Substitutions in a minibinder against a Streptomyces DUF2188 domain-containing protein

The target was a DUF2188 domain-containing protein from Streptomyces.

Target sequence: MSRLPDPPAPALTWEPEVLDAARATPAPLYAVALPDTAGHGWNISLLDGSGEVRDAFTATDLEEADRELQQRGYLSMAAAMGRDWERLTPNRHESRYGTPVFRDPGEPL

Starting binder sequence: PPTPRERRQAERGLATLDAYLDRMERVIERGADRAEFEETAGKFQYVFDYVAEHSPAGRADLERSRRRFEELDRRFPAALAARQ

This is the structural model for those sequences.
């Protein structure tokens, strides 16, 4: 049986909604935000198309997450469009948000 | 008419398109790396389609971005050939 994000499962590390979003994106990375267990913010994970975590950090809200992404040389689709991150769990109480992530086009060549 | 929020979203989307176009131009000017140009152009096309479908950006603004993309796309082969 798949496990929620805290403990790993033998076959799945992430919930199906998260993996489906990461696999479906045309972007090289997909950012996922889960509530921090302390209840004061978000744990942000950058997933590649296989579901592997390539980078991770915490943020107090998703606007701060987008600023941190830009400091790391990325640009989320949410930031690029001025729109909210997508809620990945519309039919469940657990909050999971996501957005595709690209290399920031403003970075030096 | 678009709300102030919708207007800001359209402006941000168009600014993002400009950032990709600016990067494409820098690639041309800095030696015409094919892989970098094609990657940047692909990202532009993806974002352009998204803005055109989901943003209240005006048709004239989108047409201007598209024409600039086409101009850069035409310039790239010549820039690449001149490098070789």
């Amino acid at each position: 049986m798949s496990r929620l994000p805290d403990p790993p499962a033998p076959a799945l590390t992430w919930e199906p909604e998260v993996l489906d979003a990461a696999r479906a994106t045309p972007a090289p990375l997909y950012a996922v935000a889960l509530p921090d267990t302390a209840g004061h913010g978000w744990n942000i994970s950058l997933l590649d198309g296989s579901g592997e975590v390539r980078d991770a950090f915490t943020a107090t809200d998703l606007e701060e997450a987008d600023r941190e992404l830009q400091q790391r040389g990325y640009l989320s689709m949410a930031a690029a469009m001025g729109r909210d991150w997508e809620r990945l769990t519309p039919n469940r109480h657990e909050s999971r948000y996501g957005t595709p992530v690209f290399r920031d086009p403003g970075e030096p060549l | 008419p678009p709300t102030p929020r919708e207007r800001r979203q359209a402006e941000r989307g168009l600014a993002t398109l400009d950032a990709y176009l600016d990067r494409m131009e820098r690639v041309i000017e800095r030696g015409a790396d094919r892989a970098e140009f094609e990657e940047t152009a692909g990202k532009f096309q993806y974002v352009f389609d998204y803005v055109a479908e989901h943003s209240p950006a005006g048709r004239a603004d989108l047409e201007r971005s598209r024409r600039r993309f086409e101009e850069l796309d035409r310039r790239f082969p010549a820039a690449l050939a001149a490098r070789q």

All structures and outcomes were computational predictions, and none was measured experimentally.

(1) The first mutant changed binder arginine 23 to histidine in helix 1, for a large predicted loss. Arg23 had hydrogen-bonded to the backbone of target Pro105 and Glu107 and lain against Pro105 and Leu109. Histidine may have been too short to span this loop, although the mutant could not be placed reliably. The starting design remained the incumbent, the best design so far.

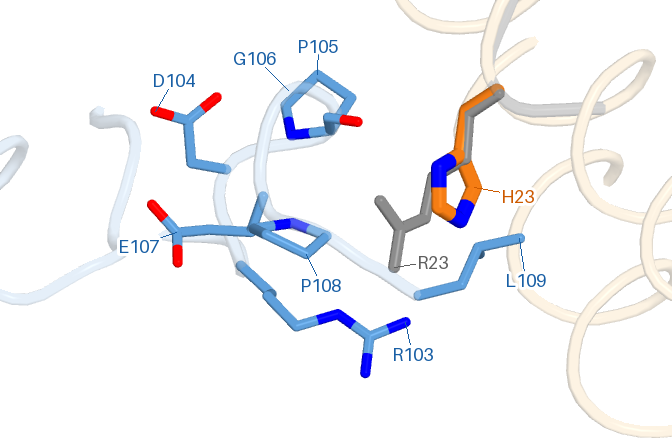
Arginine 23 (gray) to histidine (orange), overlaid on the earlier pose, with target Arg103 to Leu109 in blue. Throughout, dashed lines are the polar contacts of just the one model drawn; the discussion ignores those that don't recur across predictions.

(2) Substitution of glutamine 9 to histidine in helix 1 was predicted to be deleterious and was not kept. Gln9 had hydrogen-bonded to the backbone of target Gly82 and rested against Arg83. A rigid ring perhaps fitted there less well than a flexible chain, but no dependable model of the complex emerged.

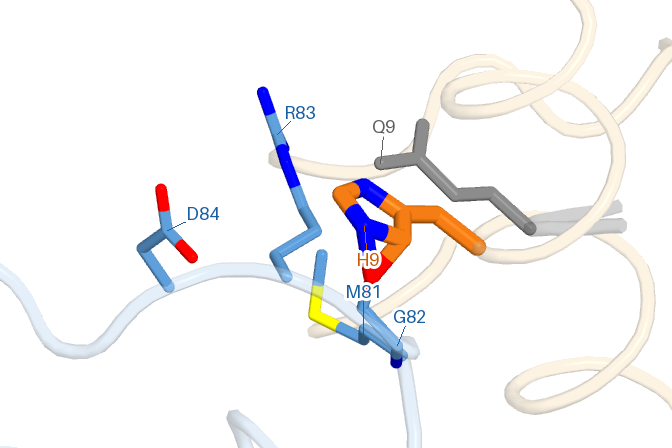
Glutamine 9 to histidine, beside target Gly82 and Arg83.

(3) Tyrosine 20 to arginine in helix 1 was combined with histidine 54 to phenylalanine in helix 2. The modelled interaction became much weaker, and neither was retained. Tyr20 had contacted target Pro105, while the backbone of binder His54 had hydrogen-bonded to target Arg83. The mutant's placement was uncertain, and the two effects could not be separated.

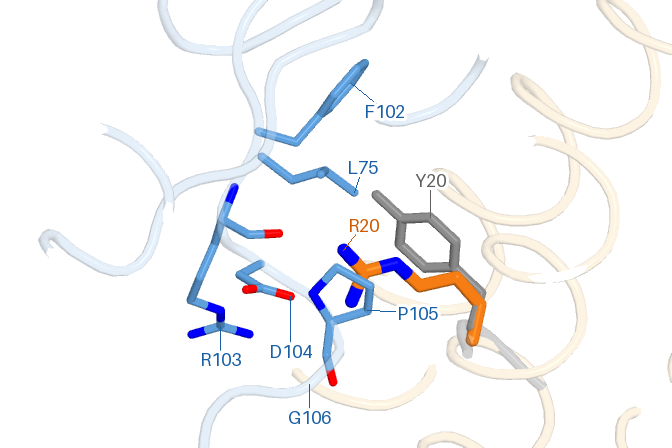
Tyrosine 20 to arginine, overlaid on the earlier pose, near target Leu75 and Pro105.

(4) Changing aspartate 73 to valine in helix 3 gave a large predicted gain, and this mutant became the incumbent. Asp73 had made no stable contact, whereas valine packed against target Val18, suggesting that this helical surface preferred a nonpolar neighbour to a carboxylate. The binder also shifted: its Tyr20 reached target Leu75 and Asp104, its Glu38 met target Ala21, and its Tyr46 left target Pro26.

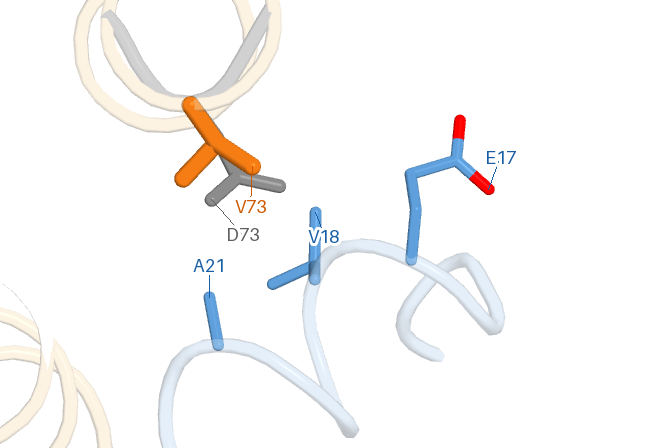
Aspartate 73 to valine, with the old binder overlaid on the new pose, near target Glu17, Val18 and Ala21.

(5) Arginine 66 to tyrosine, also in helix 3, was expected to hurt considerably and was discarded. Arg66 had lain against target Leu12 and Trp14, but tyrosine found no lasting contact and the binder moved. The long, flexible stem of arginine probably followed this nonpolar surface better than a stiff ring could.

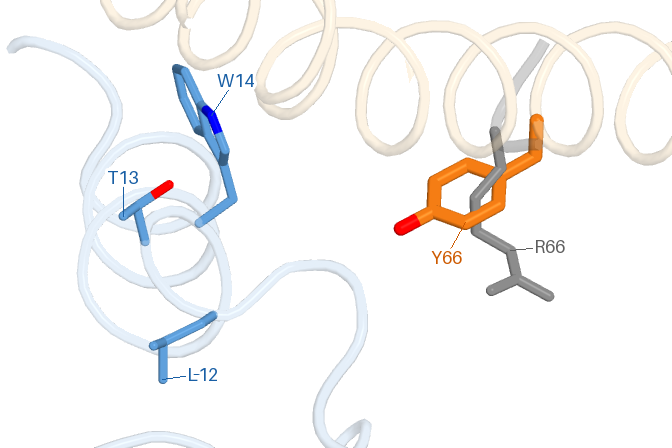
Arginine 66 to tyrosine, with target Leu12, Thr13 and Trp14.

(6) The substitution glycine 13 to histidine in helix 1 was predicted to be severely damaging, so glycine stayed. Gly13 had only grazed target Ala80 and Met81. The absence of a side chain may have let the helix approach these residues, although the mutant gave no reliable arrangement in which to check for crowding.

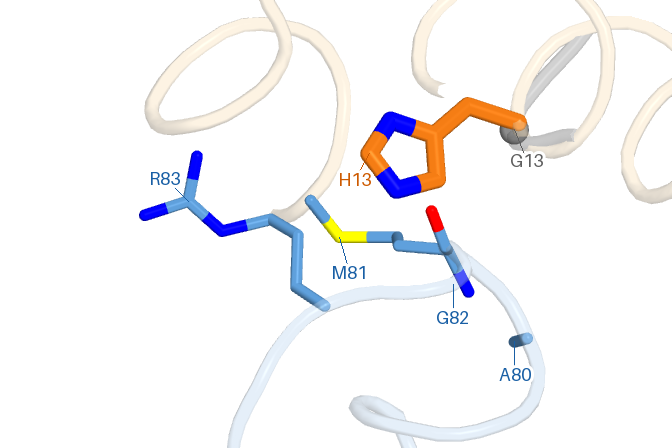
Glycine 13 to histidine, overlaid on the earlier pose, near target Ala80 and Met81.

(7) With glutamate 53 to glutamine in helix 2, the modelled interaction weakened and the incumbent stood. Glu53 had brushed target Pro8 and Ala9, and glutamine had no consistent partner. Binder Glu38 and Gln45 lost target Ala21 and Ala22, respectively, while contacts with target Leu109 and Arg83 appeared elsewhere. These exchanges did not clearly explain the result.

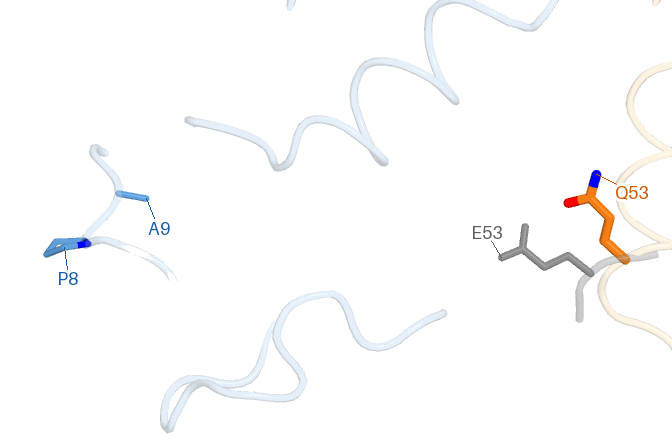
Glutamate 53 to glutamine, near target Pro8 and Ala9.

(8) Glutamine 45 to glutamate in helix 2 brought a large predicted loss and was dropped. Gln45 had packed against target Trp14 and Ala22, and the mutant could not be positioned with confidence. Because the two side chains are nearly identical in shape, the likely cost was placing a charge against a nonpolar patch.

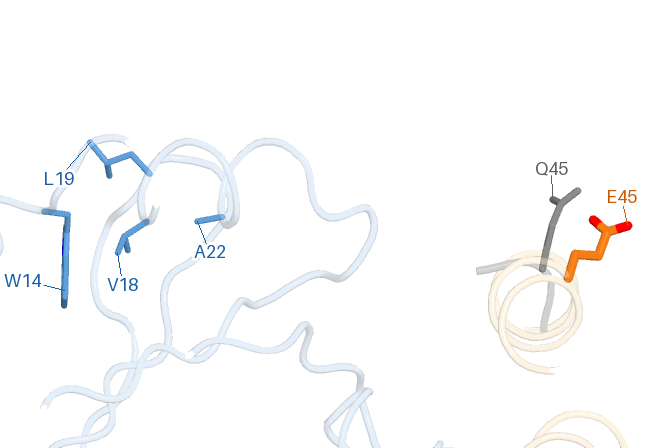
Glutamine 45 to glutamate, with target Trp14, Val18, Leu19 and Ala22.

(9) Substitution of lysine 43 to aspartate in helix 2 was predicted to be strongly beneficial and joined Val73 in the incumbent. Lys43 had formed a salt bridge with target Asp104 and a hydrogen bond to the Arg103 backbone, whereas aspartate rested against target Phe102. As the binder shifted, its Tyr20 and Arg23 also released target Asp104, and together with binder Ala19 they engaged target Pro105. The charge reversal may thus have favored a better seating of helix 1 on this loop.

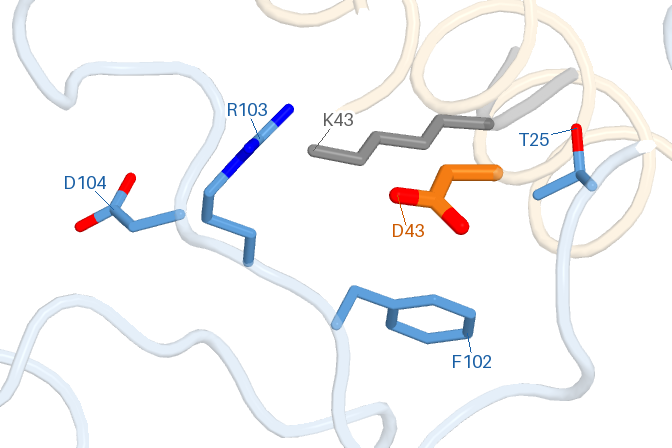
Lysine 43 to aspartate, with target Phe102, Arg103 and Asp104.

(10) Leucine 80 to arginine in helix 3 was predicted to be neutral, leaving the incumbent unchanged. Although the binder's position altered, neither side chain held a contact with the target, consistent with a site outside the interface.

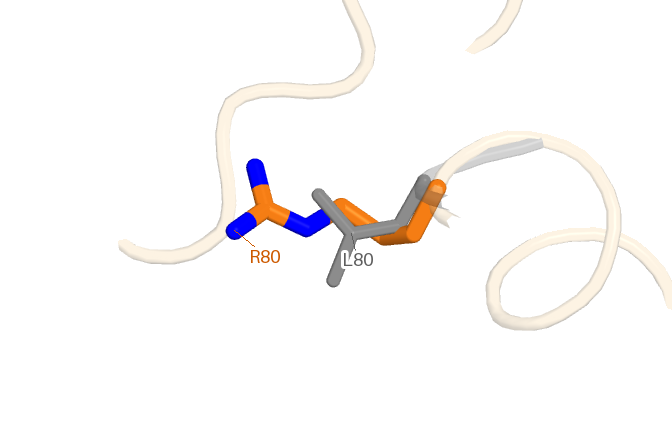
Leucine 80 to arginine, with the old binder overlaid on the new pose and no target residue close enough to draw.

(11) Glutamate 36 to leucine in helix 2 was paired with leucine 80 to arginine in helix 3. The pair was expected to help, and both entered the incumbent. Leu36 gave up a salt bridge with target Arg103 but kept the contact with Leu109, plausibly a better match for a nonpolar side chain. Binder Tyr20 and Tyr50 gained hydrogen bonds to the target's Arg103 backbone and Arg83, respectively, while binder Gln9 lost its bond to target Gly82. Arg80 still had no partner and had been neutral alone, pointing to Leu36 as the main contributor.

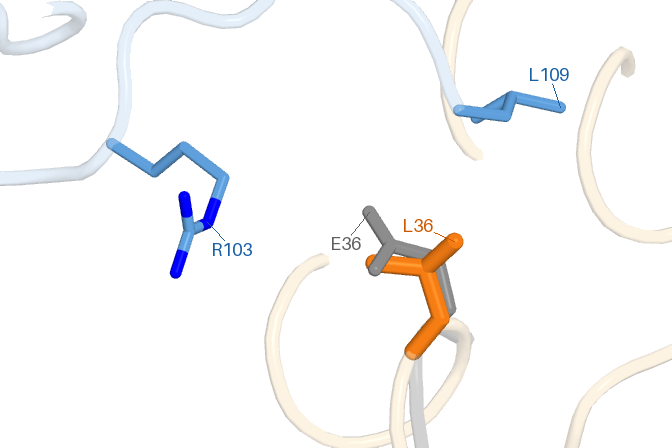
Glutamate 36 to leucine, with target Arg103 and Leu109.

(12) This mutant carried tyrosine 20 to alanine in helix 1 and glutamate 39 to valine in helix 2. A large predicted loss followed, and both were rejected. Tyr20 had touched target Pro105 and hydrogen-bonded to the Arg103 backbone, while binder Glu39 had formed a salt bridge with that arginine. Small nonpolar residues could supply neither polar bond, but no trustworthy complex emerged and the blame could not be apportioned.

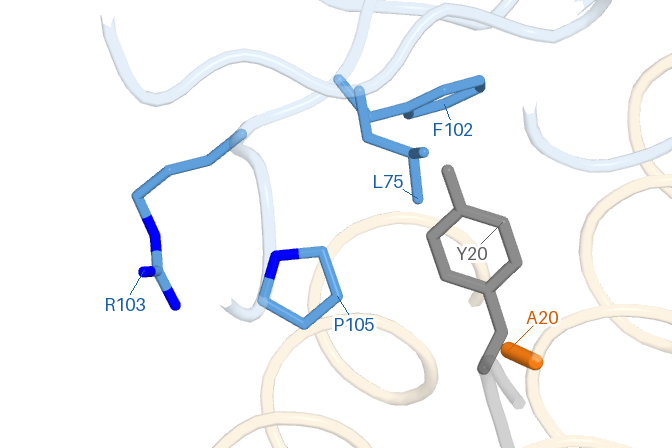
Tyrosine 20 to alanine, with target Leu75, Phe102, Arg103 and Pro105.

(13) Arginine 23 to glutamate in helix 1, together with phenylalanine 69 to aspartate in helix 3, was predicted to be highly deleterious and was not adopted. Glu23 formed a salt bridge with target Arg103, but the bonds to the loop backbone vanished, as did several contacts with target Leu109. Binder Asp69 lost the packing that phenylalanine had made with target Trp14 and Val18. Either substitution could have been responsible.

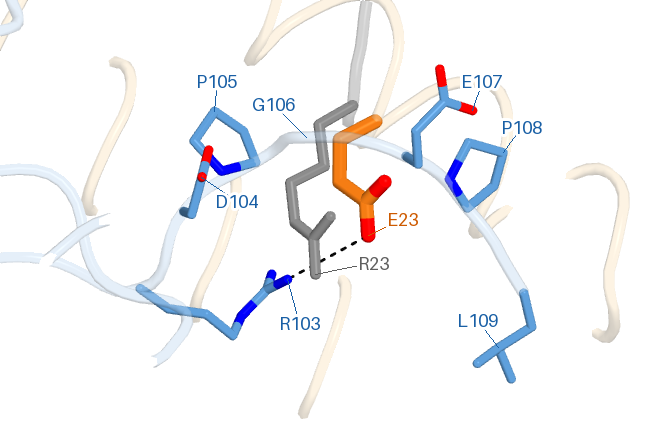
Arginine 23 to glutamate, along target Arg103 to Leu109.

(14) Changing glutamine 9 to methionine in helix 1 was predicted to be tolerated, without displacing the incumbent. Methionine lost the hydrogen bond to target Arg83 but still lay against it and also reached Met81. Taken with the histidine result, this suggested that a flexible, unbranched chain mattered more than the hydrogen bond.

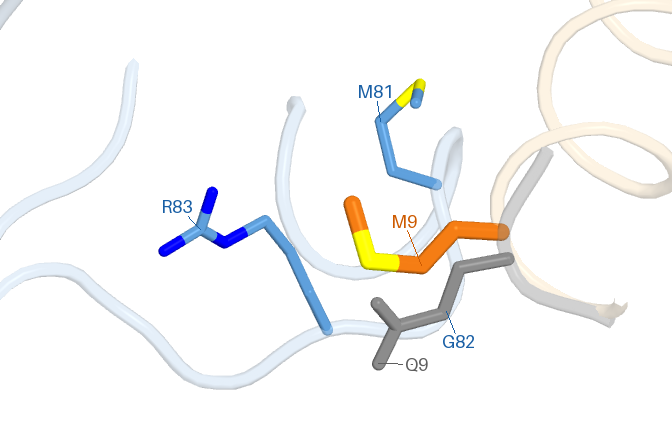
Glutamine 9 to methionine, with target Met81, Gly82 and Arg83.

(15) Threonine 16 to tyrosine in helix 1 accompanied glutamate 53 to tyrosine in helix 2. The modelled interaction grew far weaker, and the incumbent was retained. Tyr16 touched target Leu75, Met77, Ala80 and Pro105 but lacked threonine's hydrogen bond to the Ala80 backbone, while binder Tyr53 reached target Pro8. The broader packing did not compensate, perhaps because of the lost bond or the removal of Glu53, whose replacement had already been unfavorable.

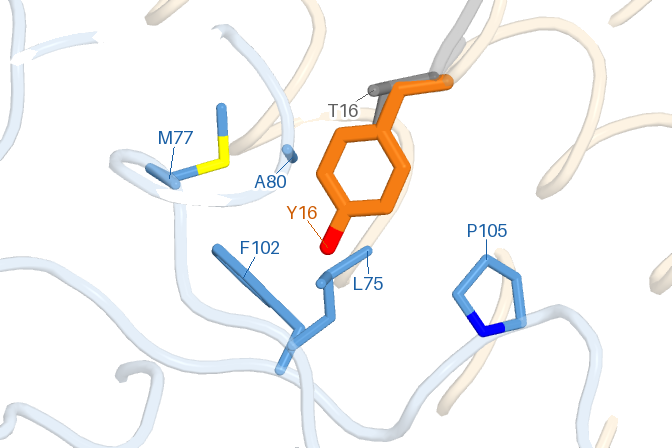
Threonine 16 to tyrosine, among target Leu75, Met77, Ala80 and Pro105.

(16) Phenylalanine 48 to valine in helix 2 was expected to hurt and was set aside. Phe48 had packed against target Leu12 and Trp14, which valine no longer engaged. The binder shifted, and its Phe69 also lost target Trp14. The large ring may have helped to hold helices 2 and 3 in place at this patch.

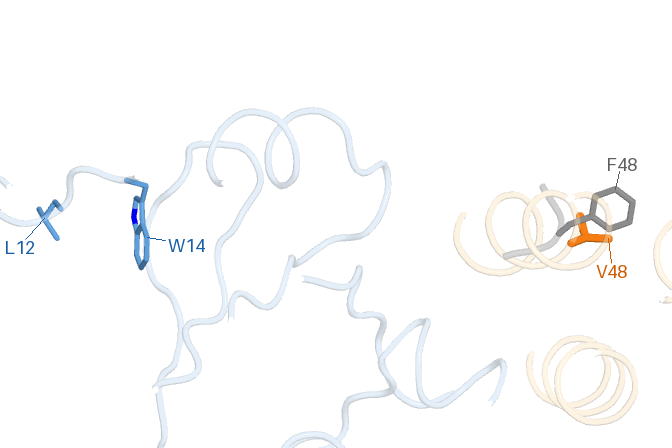
Phenylalanine 48 to valine, beside target Leu12 and Trp14.

(17) Two helix 2 substitutions, tyrosine 46 to leucine and alanine 52 to methionine, produced a predicted loss and were not carried forward. Tyr46 had contacted target Pro28, Met77, Pro100 and Phe102, whereas leucine reached only Pro26 and Phe102. In the shifted complex, binder Arg5 lost its salt bridge with target Asp84. Binder position 52 had no stable contact in either form, so the missing ring was the likelier cause, though it was not tested alone.

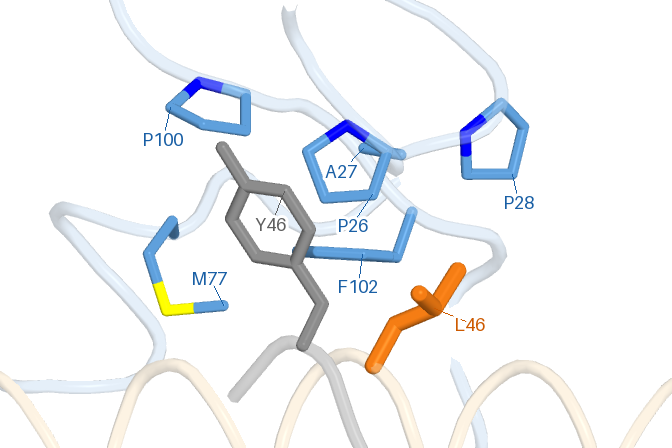
Tyrosine 46 to leucine, among target Pro26, Pro28, Met77, Pro100 and Phe102.

(18) Arginine 23 to lysine in helix 1 left the modelled interaction about the same, and arginine was kept. Lysine still lay against target Pro105 and Leu109, without the backbone hydrogen bonds. Set beside histidine and glutamate, it suggested that a long, positively charged side chain counted for more than those particular bonds.

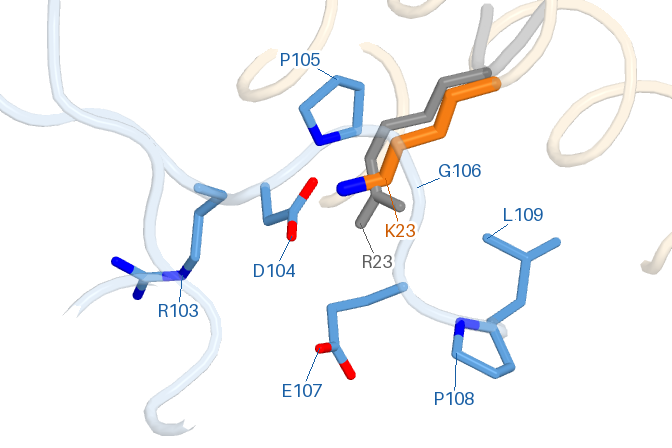
Arginine 23 to lysine, along target Arg103 to Leu109.

(19) Substitution of phenylalanine 48 to tyrosine in helix 2 was predicted to be neutral and was not taken up. Like valine, tyrosine lacked steady contact with target Leu12 and Trp14, so those contacts did not explain the different outcomes. Aromatic bulk may instead have supported the binder's own helices.

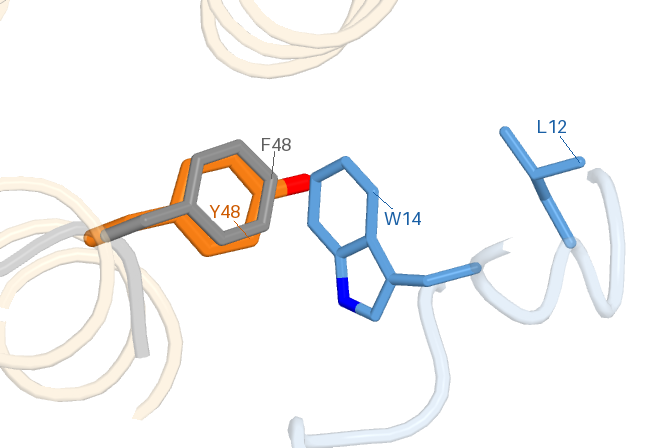
Phenylalanine 48 to tyrosine, beside target Leu12 and Trp14.

The best design overall was mutant 11, a large predicted gain over the start, with a confidently modelled interface. It carried glutamate 36 to leucine, lysine 43 to aspartate, aspartate 73 to valine and leucine 80 to arginine.

Final binder sequence: PPTPRERRQAERGLATLDAYLDRMERVIERGADRALFEETAGDFQYVFDYVAEHSPAGRADLERSRRRFEELVRRFPAARAARQ

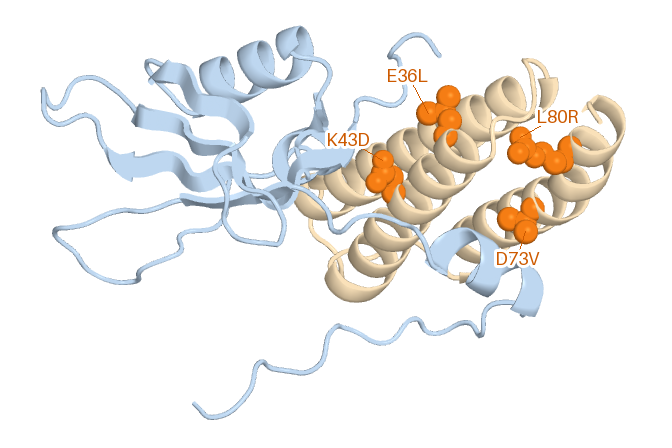
The final complex, with the target in pale blue, the binder in pale orange and the substituted side chains as orange spheres.

The predictions favored a binder that covered three regions of the target. At the nonpolar patch of target Leu12, Trp14, Val18, Ala21 and Ala22, they favored a small hydrophobic residue at binder position 73, uncharged glutamine at 45, flexible arginine at 66 and an aromatic ring at 48, with binder Phe69 packing alongside.

Along target Phe102 to Leu109, the preferred binder residues were arginine or lysine at 23, leucine at 36 and aspartate over lysine at 43. Binder Tyr20 and Glu39 supplied polar bonds to target Arg103. Around target Met77 to Asp84, the models favored glycine at binder position 13 and glutamine or methionine at 9, with binder Thr16 bonding to the target backbone and binder Tyr46 bridging target Met77 and Phe102. Evidence for binder positions 16, 20, 39, 46 and 69 came only from paired substitutions.

The predictions disfavored negative charge at binder positions 45 and 73, histidine at 9, 13 or 23, shrinking the interface aromatics, and replacing Glu53. Neither extra salt bridges nor broader packing reliably strengthened the modelled interaction, which appeared to depend more on side chains that let all three helices seat together.